Interviewer: The starting design is an 87-residue minibinder with this sequence: LLHIILFYLKEKAKLQLQFKKEMYVILKNKAKAMKHAKGGKSKKGGMSKADVEAAAQKQMAKVKAKYSKAGRNLEYKKEDMLKKAAQ

Its target is an acylphosphatase from Alphaproteobacteria: MPHITVEARITGKVQGVAYRAWTQSRARRLALNGYVQNEPFGSVRAVFAGERNAVNQMLDELWEGPGAASVTDVQSAPVEASKTTAEAAPSPAADGFSIRYGAD

This is the structural model for those sequences.
């Protein structure tokens, strides 16, 4: 299965409900690299890089979230290799998948 | 090559139509339930308007998840078919 990178935007009651921590835990179990962060108007943005099946499963799981979350939509798009090089290859820190706090 | 792309476009249109139909049913049922819903907090004897909204949102999220998955799988199938045809 090919290695892919996908960006996702999650809307609903997804901030202040441990959604980012939940996402990080699930992404790590799926051996995905990337990051998750809050956006200014209440959505969550994430980037997932890894095996196509694992990314696809992560995208399915984003619809559930932790018990306090209420997801209304998950929008995703592939990140092509040329765009990944230009904008942000997920920094594949040896740590794998991180929470980013700087763009609240 | 052309018949792969035609197959893909036909399947994508079917998914889009099915998605719209399932969403319409949920929204229609929500509207009916809202006419009979009690205002305020949920009580033992029925659903509040907030309960009706939450139930509809949960149903819509399940439909959105279903068709998001189906759409991704169709994209992967198209890509795999095109790759195979190029070999």

How does the binder sit?

Designer: It rests its second helix against the target. Binder Ala61, Lys64 and Ala65 gather around target Trp63, and Lys64 hydrogen-bonds to the backbone of target Thr72. Binder Lys69 and Arg72 form salt bridges with target Asp60. Arg72 also lies against target Leu59 and, like binder Asn73, hydrogen-bonds to target Asn56. Further along, binder Tyr76 meets target Arg52 and Asn56, and binder Asp80 pairs with that arginine. These structures, and every change in binding discussed here, come from computation and not from measurement.

Interviewer: The first round makes the binder substitutions Lys44Gly and Ser68Asp. What happens?

Designer: It ranks far worse, and no reliable pose emerges. Lys44 is in a loop with no lasting target contact, while Ser68 grazes target Trp63. Aspartate may be costly to bury beside that ring, though glycine could also loosen the loop.

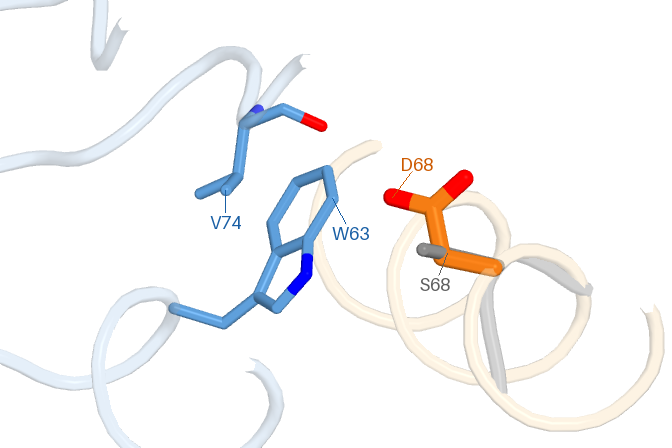
Ser68Asp is overlaid on the earlier pose, with the old side chain gray, the new one orange, and target Trp63 and Val74 blue. The close-ups each come from a single predicted structure, whose polar contacts are dashed; some don't hold up in repeat predictions, and the text doesn't count them.

Interviewer: What about Glu75Tyr with Tyr76Phe, again from the start?

Designer: That gives a large predicted gain and becomes the running best. Glu75 has no stable partner, whereas Tyr75 lies against target Pro78. Phe76 keeps the contacts with target Arg52 and Asn56 and adds Ile4. Aromatic rings suit proline and aliphatic side chains, so broader nonpolar packing is a plausible reason, but neither substitution can take the credit alone.

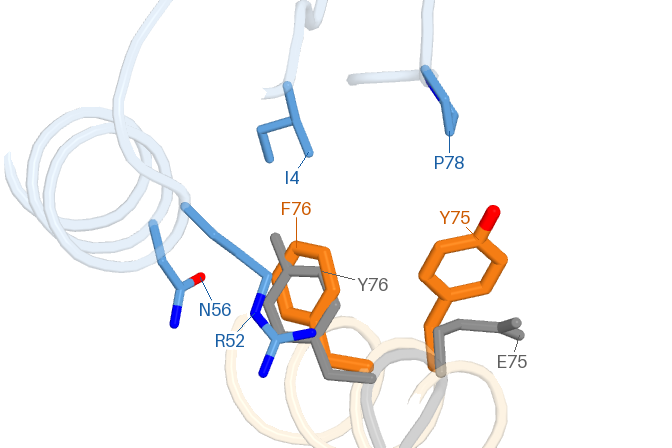
Glu75Tyr and Tyr76Phe appear with target Ile4, Arg52, Asn56 and Pro78.

Interviewer: With those carried forward, how do Leu27Met and Asp51Glu fare?

Designer: The design ranks worse. Binder position 27 is in the first helix and 51 in the second, and neither holds a target contact before or after. The contacts do not explain this loss.

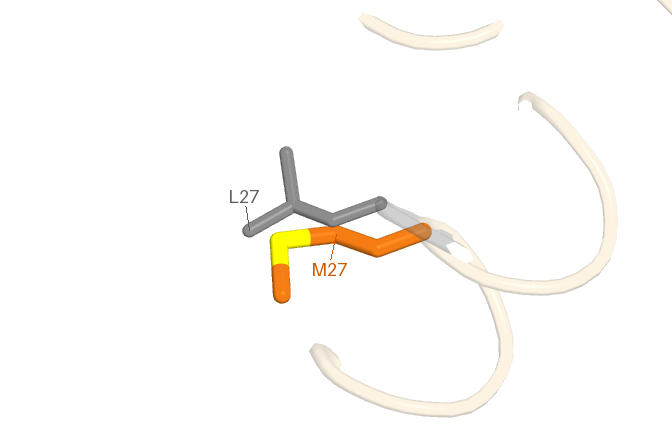
Leu27Met is shown with no target residue near enough to draw.

Interviewer: And Arg72Tyr with Tyr75Met?

Designer: A large predicted loss, with the binder's placement left uncertain. Tyrosine cannot reproduce arginine's salt bridge to target Asp60, and methionine replaces the ring on target Pro78 with a flexible chain. Either could be responsible.

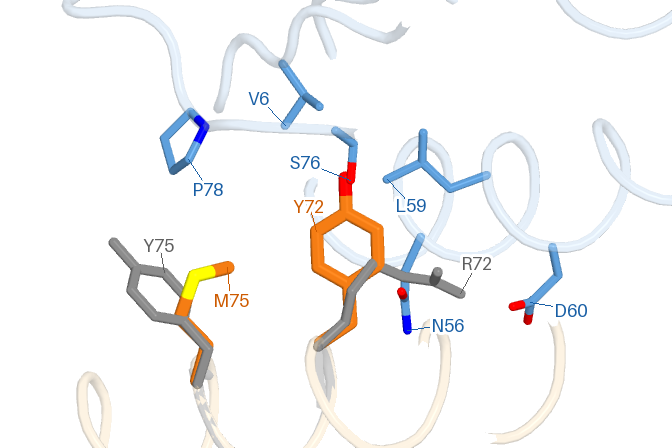
Arg72Tyr and Tyr75Met are overlaid on the earlier pose near target Leu59, Asp60 and Pro78.

Interviewer: What comes of Arg72Val and Phe76Tyr?

Designer: This pair ranks far worse and yields no dependable pose. Valine lacks the charge and reach that let Arg72 engage target Asn56, Leu59 and Asp60, and it is less suited to a helix. Tyrosine at binder position 76 fits in the starting design, so valine is the likelier cause.

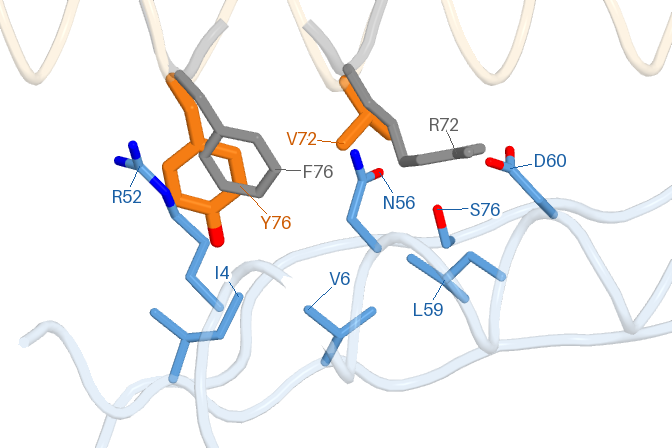
Arg72Val and Phe76Tyr are laid onto the earlier pose beside target Ile4, Arg52, Asn56 and Asp60.

Interviewer: Suppose the substitutions there are Arg72Pro and Phe76Ala.

Designer: The predicted loss is large, and the complex is unresolved. Proline removes the charge facing target Asp60 and tends to break helices. Alanine leaves only a methyl group where a ring covers target Ile4, Arg52 and Asn56. Both shape and packing may suffer.

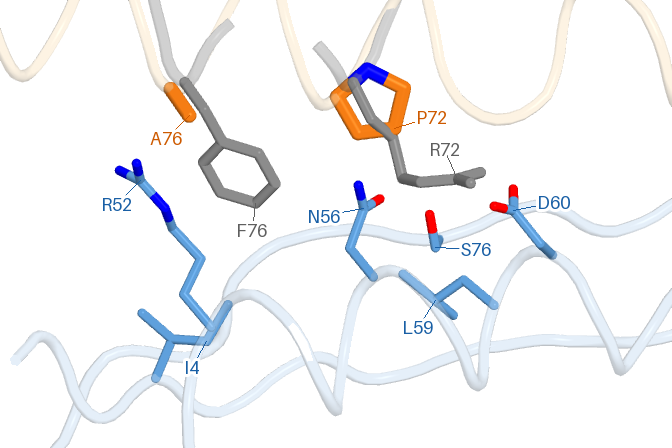
Arg72Pro and Phe76Ala are set on the earlier pose with target Ile4, Arg52, Leu59 and Asp60.

Interviewer: How does Lys44Gly do alongside Ala61Thr?

Designer: It ranks about level, so neither is kept. Binder position 44 still has no lasting contact. Ala61 only brushes target Trp63 and Val71 in the running best, and threonine sits more fully against Trp63 without evident benefit. Since Gly44 is tolerated here, Ser68Asp looks the more likely cause of the first round's loss.

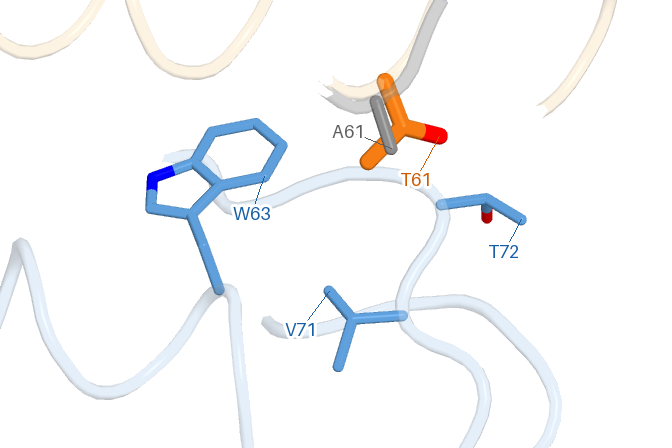
Ala61Thr is shown with target Trp63, Val71 and Thr72.

Interviewer: What do Ser68Met and Phe76Glu bring?

Designer: A large predicted loss, without a trustworthy pose. Glutamate might in principle pair with target Arg52, but it gives up the ring and puts charge near target Ile4. Methionine may also crowd the spot where the small serine skims target Trp63 and Val74.

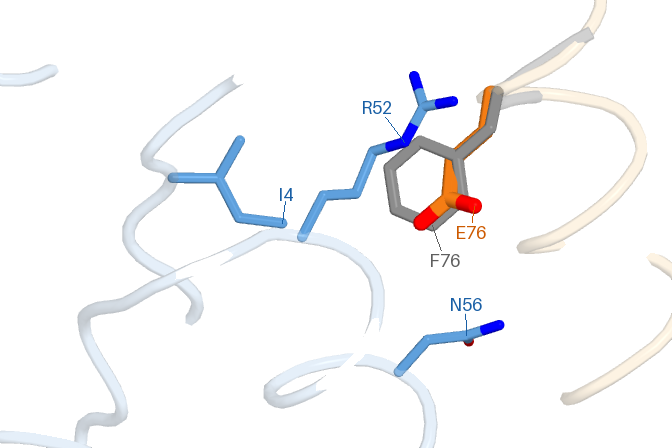
Phe76Glu is overlaid on the earlier pose beside target Ile4, Arg52 and Asn56.

Interviewer: And a round with Ala65Phe and Phe76Tyr?

Designer: It ranks better and is the new running best, carrying Phe65, Tyr75 and Tyr76. Where Ala65 meets only target Trp63, phenylalanine lies against both Trp63 and Asp60. The restored Tyr76 contacts target Ile4 and Arg52, but no longer Asn56. Elsewhere, binder Lys64 gains packing against target Asp73, while binder Arg72 and Asn73 lose their hydrogen bonds to target Asn56. Fuller coverage of the tryptophan may outweigh those bonds, though the two substitutions are not separated.

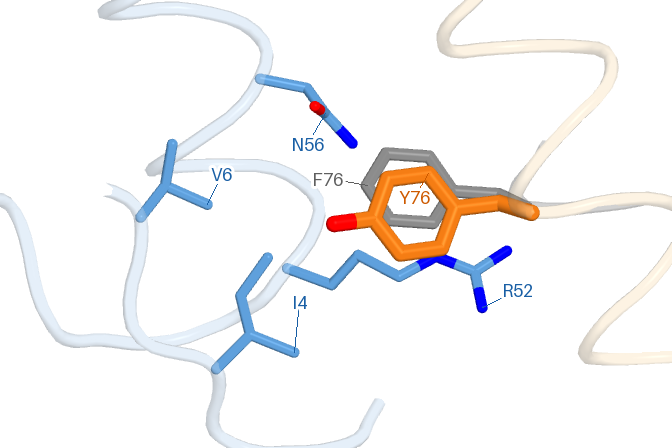
Phe76Tyr appears with target Ile4, Val6, Arg52 and Asn56.

Interviewer: From that design, what about Gln57Tyr and Asp80Trp?

Designer: The result ranks far worse and cannot be placed with confidence. Gln57 makes only glancing contact with target Thr72, while Asp80 has a salt bridge to target Arg52. Losing that bridge is a reasonable explanation, although either bulky ring could be hard to accommodate.

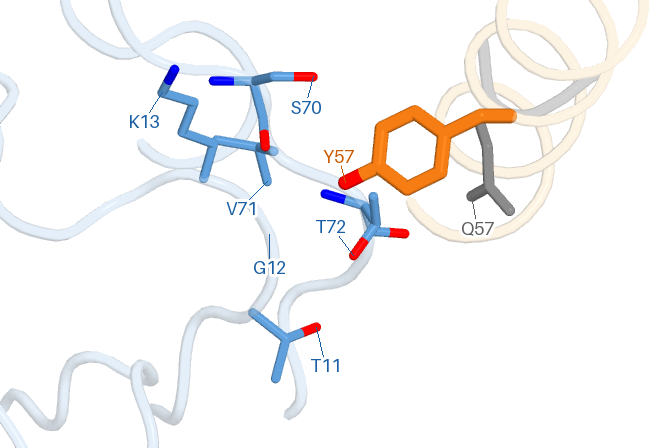
Gln57Tyr is laid onto the earlier pose near target Lys13, Val71 and Thr72.

Interviewer: How do Phe65Ala and Arg72His compare?

Designer: They produce a large predicted loss and an uncertain pose. Alanine withdraws the ring from target Asp60 and Trp63. Histidine is shorter than arginine and mostly neutral, so it probably cannot sustain the bridge to Asp60. Earlier designs dock with Ala65, which casts more suspicion on histidine.

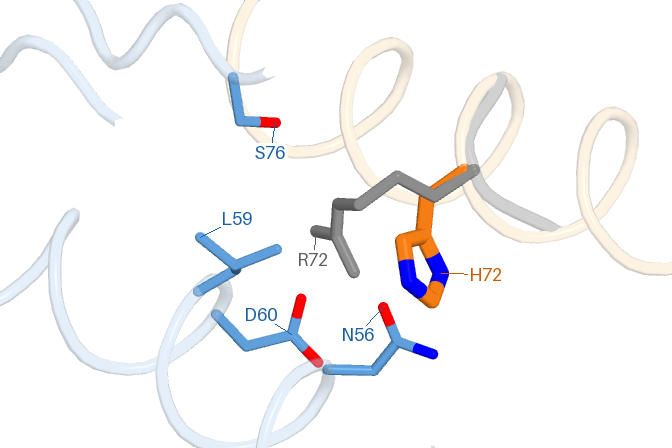
Arg72His is set on the earlier pose with target Asn56, Leu59 and Asp60.

Interviewer: What is predicted for Phe65Tyr with Asp80Gly?

Designer: A large loss, with no settled arrangement on the target. Tyrosine keeps the ring facing target Asp60 and Trp63 but adds a hydroxyl that needs a partner or water. Glycine removes the charge paired with target Arg52 and may fray the helix. Their effects cannot be told apart.

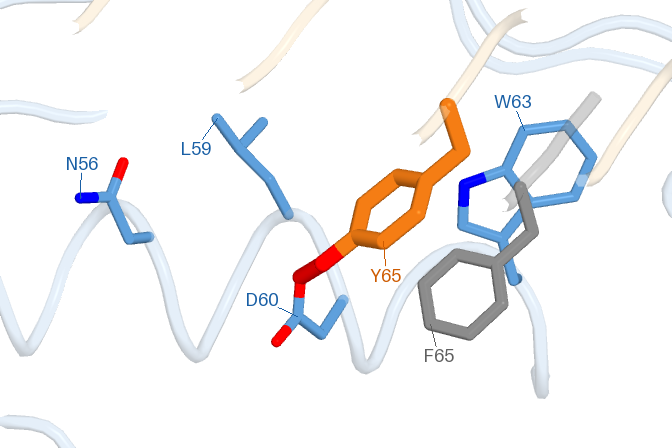
Phe65Tyr is shown with target Asn56, Leu59, Asp60 and Trp63.

Interviewer: And Ser68Tyr with Asp80Asn?

Designer: That ranks far worse, and its pose is unreliable. Tyrosine may be too large for serine's place near target Trp63 and Val74. Asparagine keeps roughly aspartate's shape but cannot form a salt bridge with target Arg52. Crowding, lost charge or both could account for it.

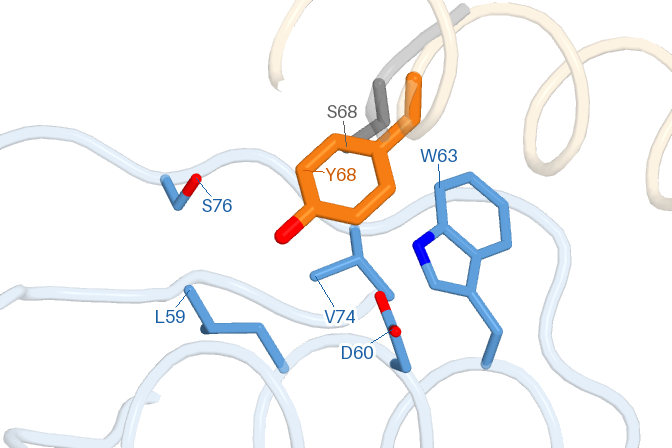
Ser68Tyr appears among target Leu59, Asp60, Trp63 and Val74.

Interviewer: Where do Arg72His and Tyr76Gln land?

Designer: Far worse in rank than the running best, with no clear docking. Histidine is again an unlikely substitute for arginine's reach across target Leu59 to Asp60. Glutamine offers a flexible polar chain where tyrosine presents a broad face to target Ile4 and Arg52.

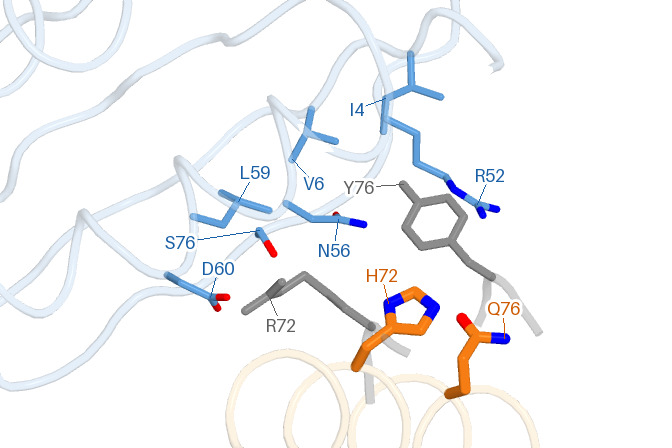
Arg72His and Tyr76Gln are shown with target Ile4, Arg52, Leu59 and Asp60.

Interviewer: What follows from Arg72Val and Asp80Phe?

Designer: A large predicted loss follows, and the binder has no credible placement. Nonpolar residues replace the charged partners of target Asp60 and Arg52. Added hydrophobicity apparently does not make up for complementary charge at these sites.

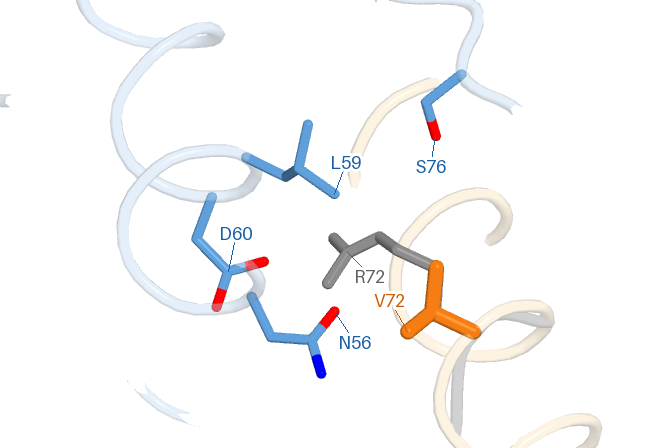
Arg72Val is overlaid on the earlier pose near target Asn56, Leu59 and Asp60.

Interviewer: How about Lys64Tyr and Tyr75Lys?

Designer: The swap ranks far worse and leaves the pose in doubt. Lys64 lies along target Trp63 and Asp73, a setting that plausibly suits its long hydrocarbon chain and positive tip. Tyrosine loses that charge and flexibility, while lysine at binder position 75 has no flat face for target Pro78.

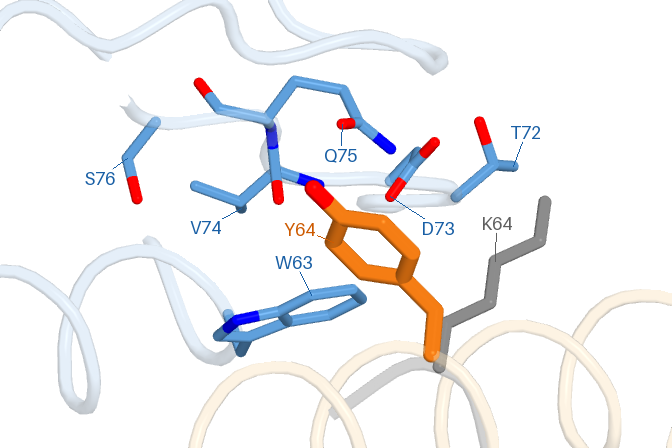
Lys64Tyr is laid onto the earlier pose beside target Trp63, Thr72 and Asp73.

Interviewer: And Lys64Gln with Tyr75Asn?

Designer: Another large predicted loss, again with no secure pose. Glutamine offers less length to target Trp63 and no charge near target Asp73. Asparagine is probably too small and polar to replace the ring on target Pro78. Either change may contribute.

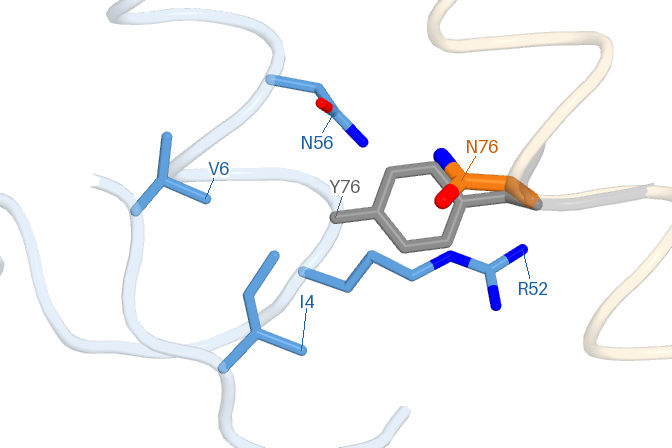
Gln64 and Asn75 aside, this view shows Tyr76Asn.

Interviewer: To keep the order straight, the Lys64Gln round comes after one with Phe65Asp and Tyr76Asn. How does that pair fare?

Designer: It too ranks far worse, with no convincing pose. Aspartate removes the ring against target Trp63 and may repel target Asp60, while asparagine gives up the broad contact with target Ile4 and Arg52. The Lys64Gln and Tyr75Asn round therefore starts from the same running best.

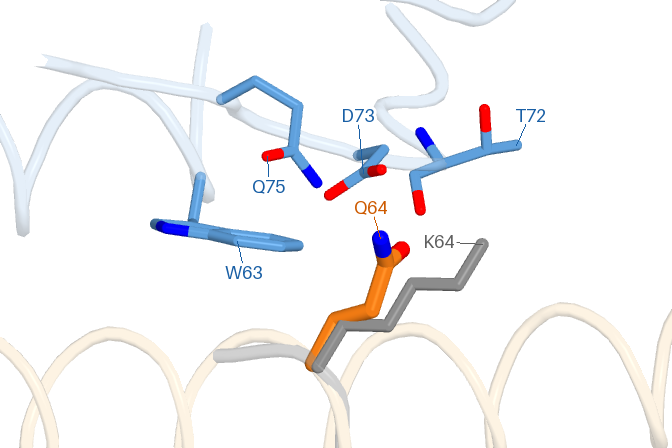
Lys64Gln is set on the earlier pose with target Trp63, Thr72 and Asp73.

Interviewer: What do Tyr76Asp and Asp80Gln do?

Designer: They bring a large predicted loss, and the placement is uncertain. The ring against target Ile4 and Arg52 is gone, as is Asp80's salt bridge. Moving the negative charge one helical turn evidently does not compensate.

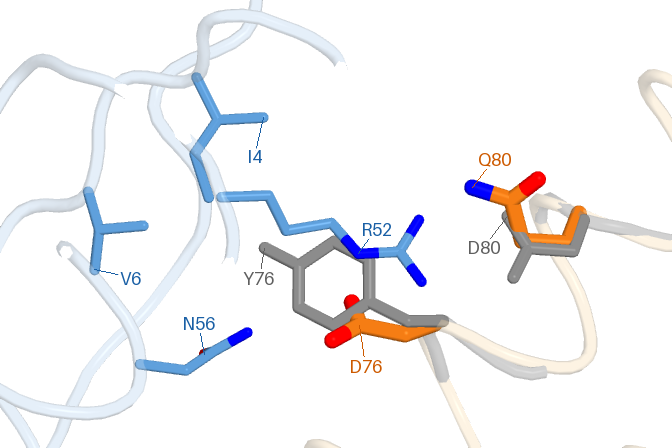
Tyr76Asp and Asp80Gln are overlaid on the earlier pose near target Ile4, Arg52 and Asn56.

Interviewer: Which design is best overall?

Designer: The one from the Ala65Phe and Phe76Tyr round: LLHIILFYLKEKAKLQLQFKKEMYVILKNKAKAMKHAKGGKSKKGGMSKADVEAAAQKQMAKVKFKYSKAGRNLYYKKEDMLKKAAQ

It ranks far better than the start and has a confident predicted interface. Because position 76 returns to tyrosine, its only net substitutions are Ala65Phe and Glu75Tyr.

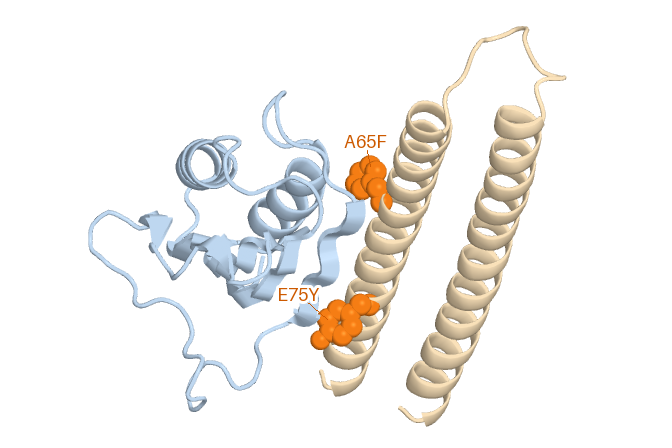
The final complex shows the target in pale blue and the binder in pale orange, with side chains that differ from the start as orange spheres.

Interviewer: So what does this target want from a binder?

Designer: The predictions favor a helix that combines aromatic packing with matched charges. The rings are Phe65 against target Trp63 and Asp60, Tyr75 against target Pro78, and tyrosine or phenylalanine at 76 against target Ile4 and Arg52. Binder Lys69 and Arg72 supply positive charge for target Asp60, binder Asp80 pairs with target Arg52, and binder Lys64 lies along target Trp63 and Asp73.

Since substitutions come in pairs, rules for single positions are inferences. Still, every variant that replaces binder Arg72 or Asp80, removes the ring at 75 or 76, or puts something larger or charged in place of Ser68 ranks far worse. The predictions favor keeping those charges and rings, leaving position 68 small, and avoiding proline or glycine in the contact helix.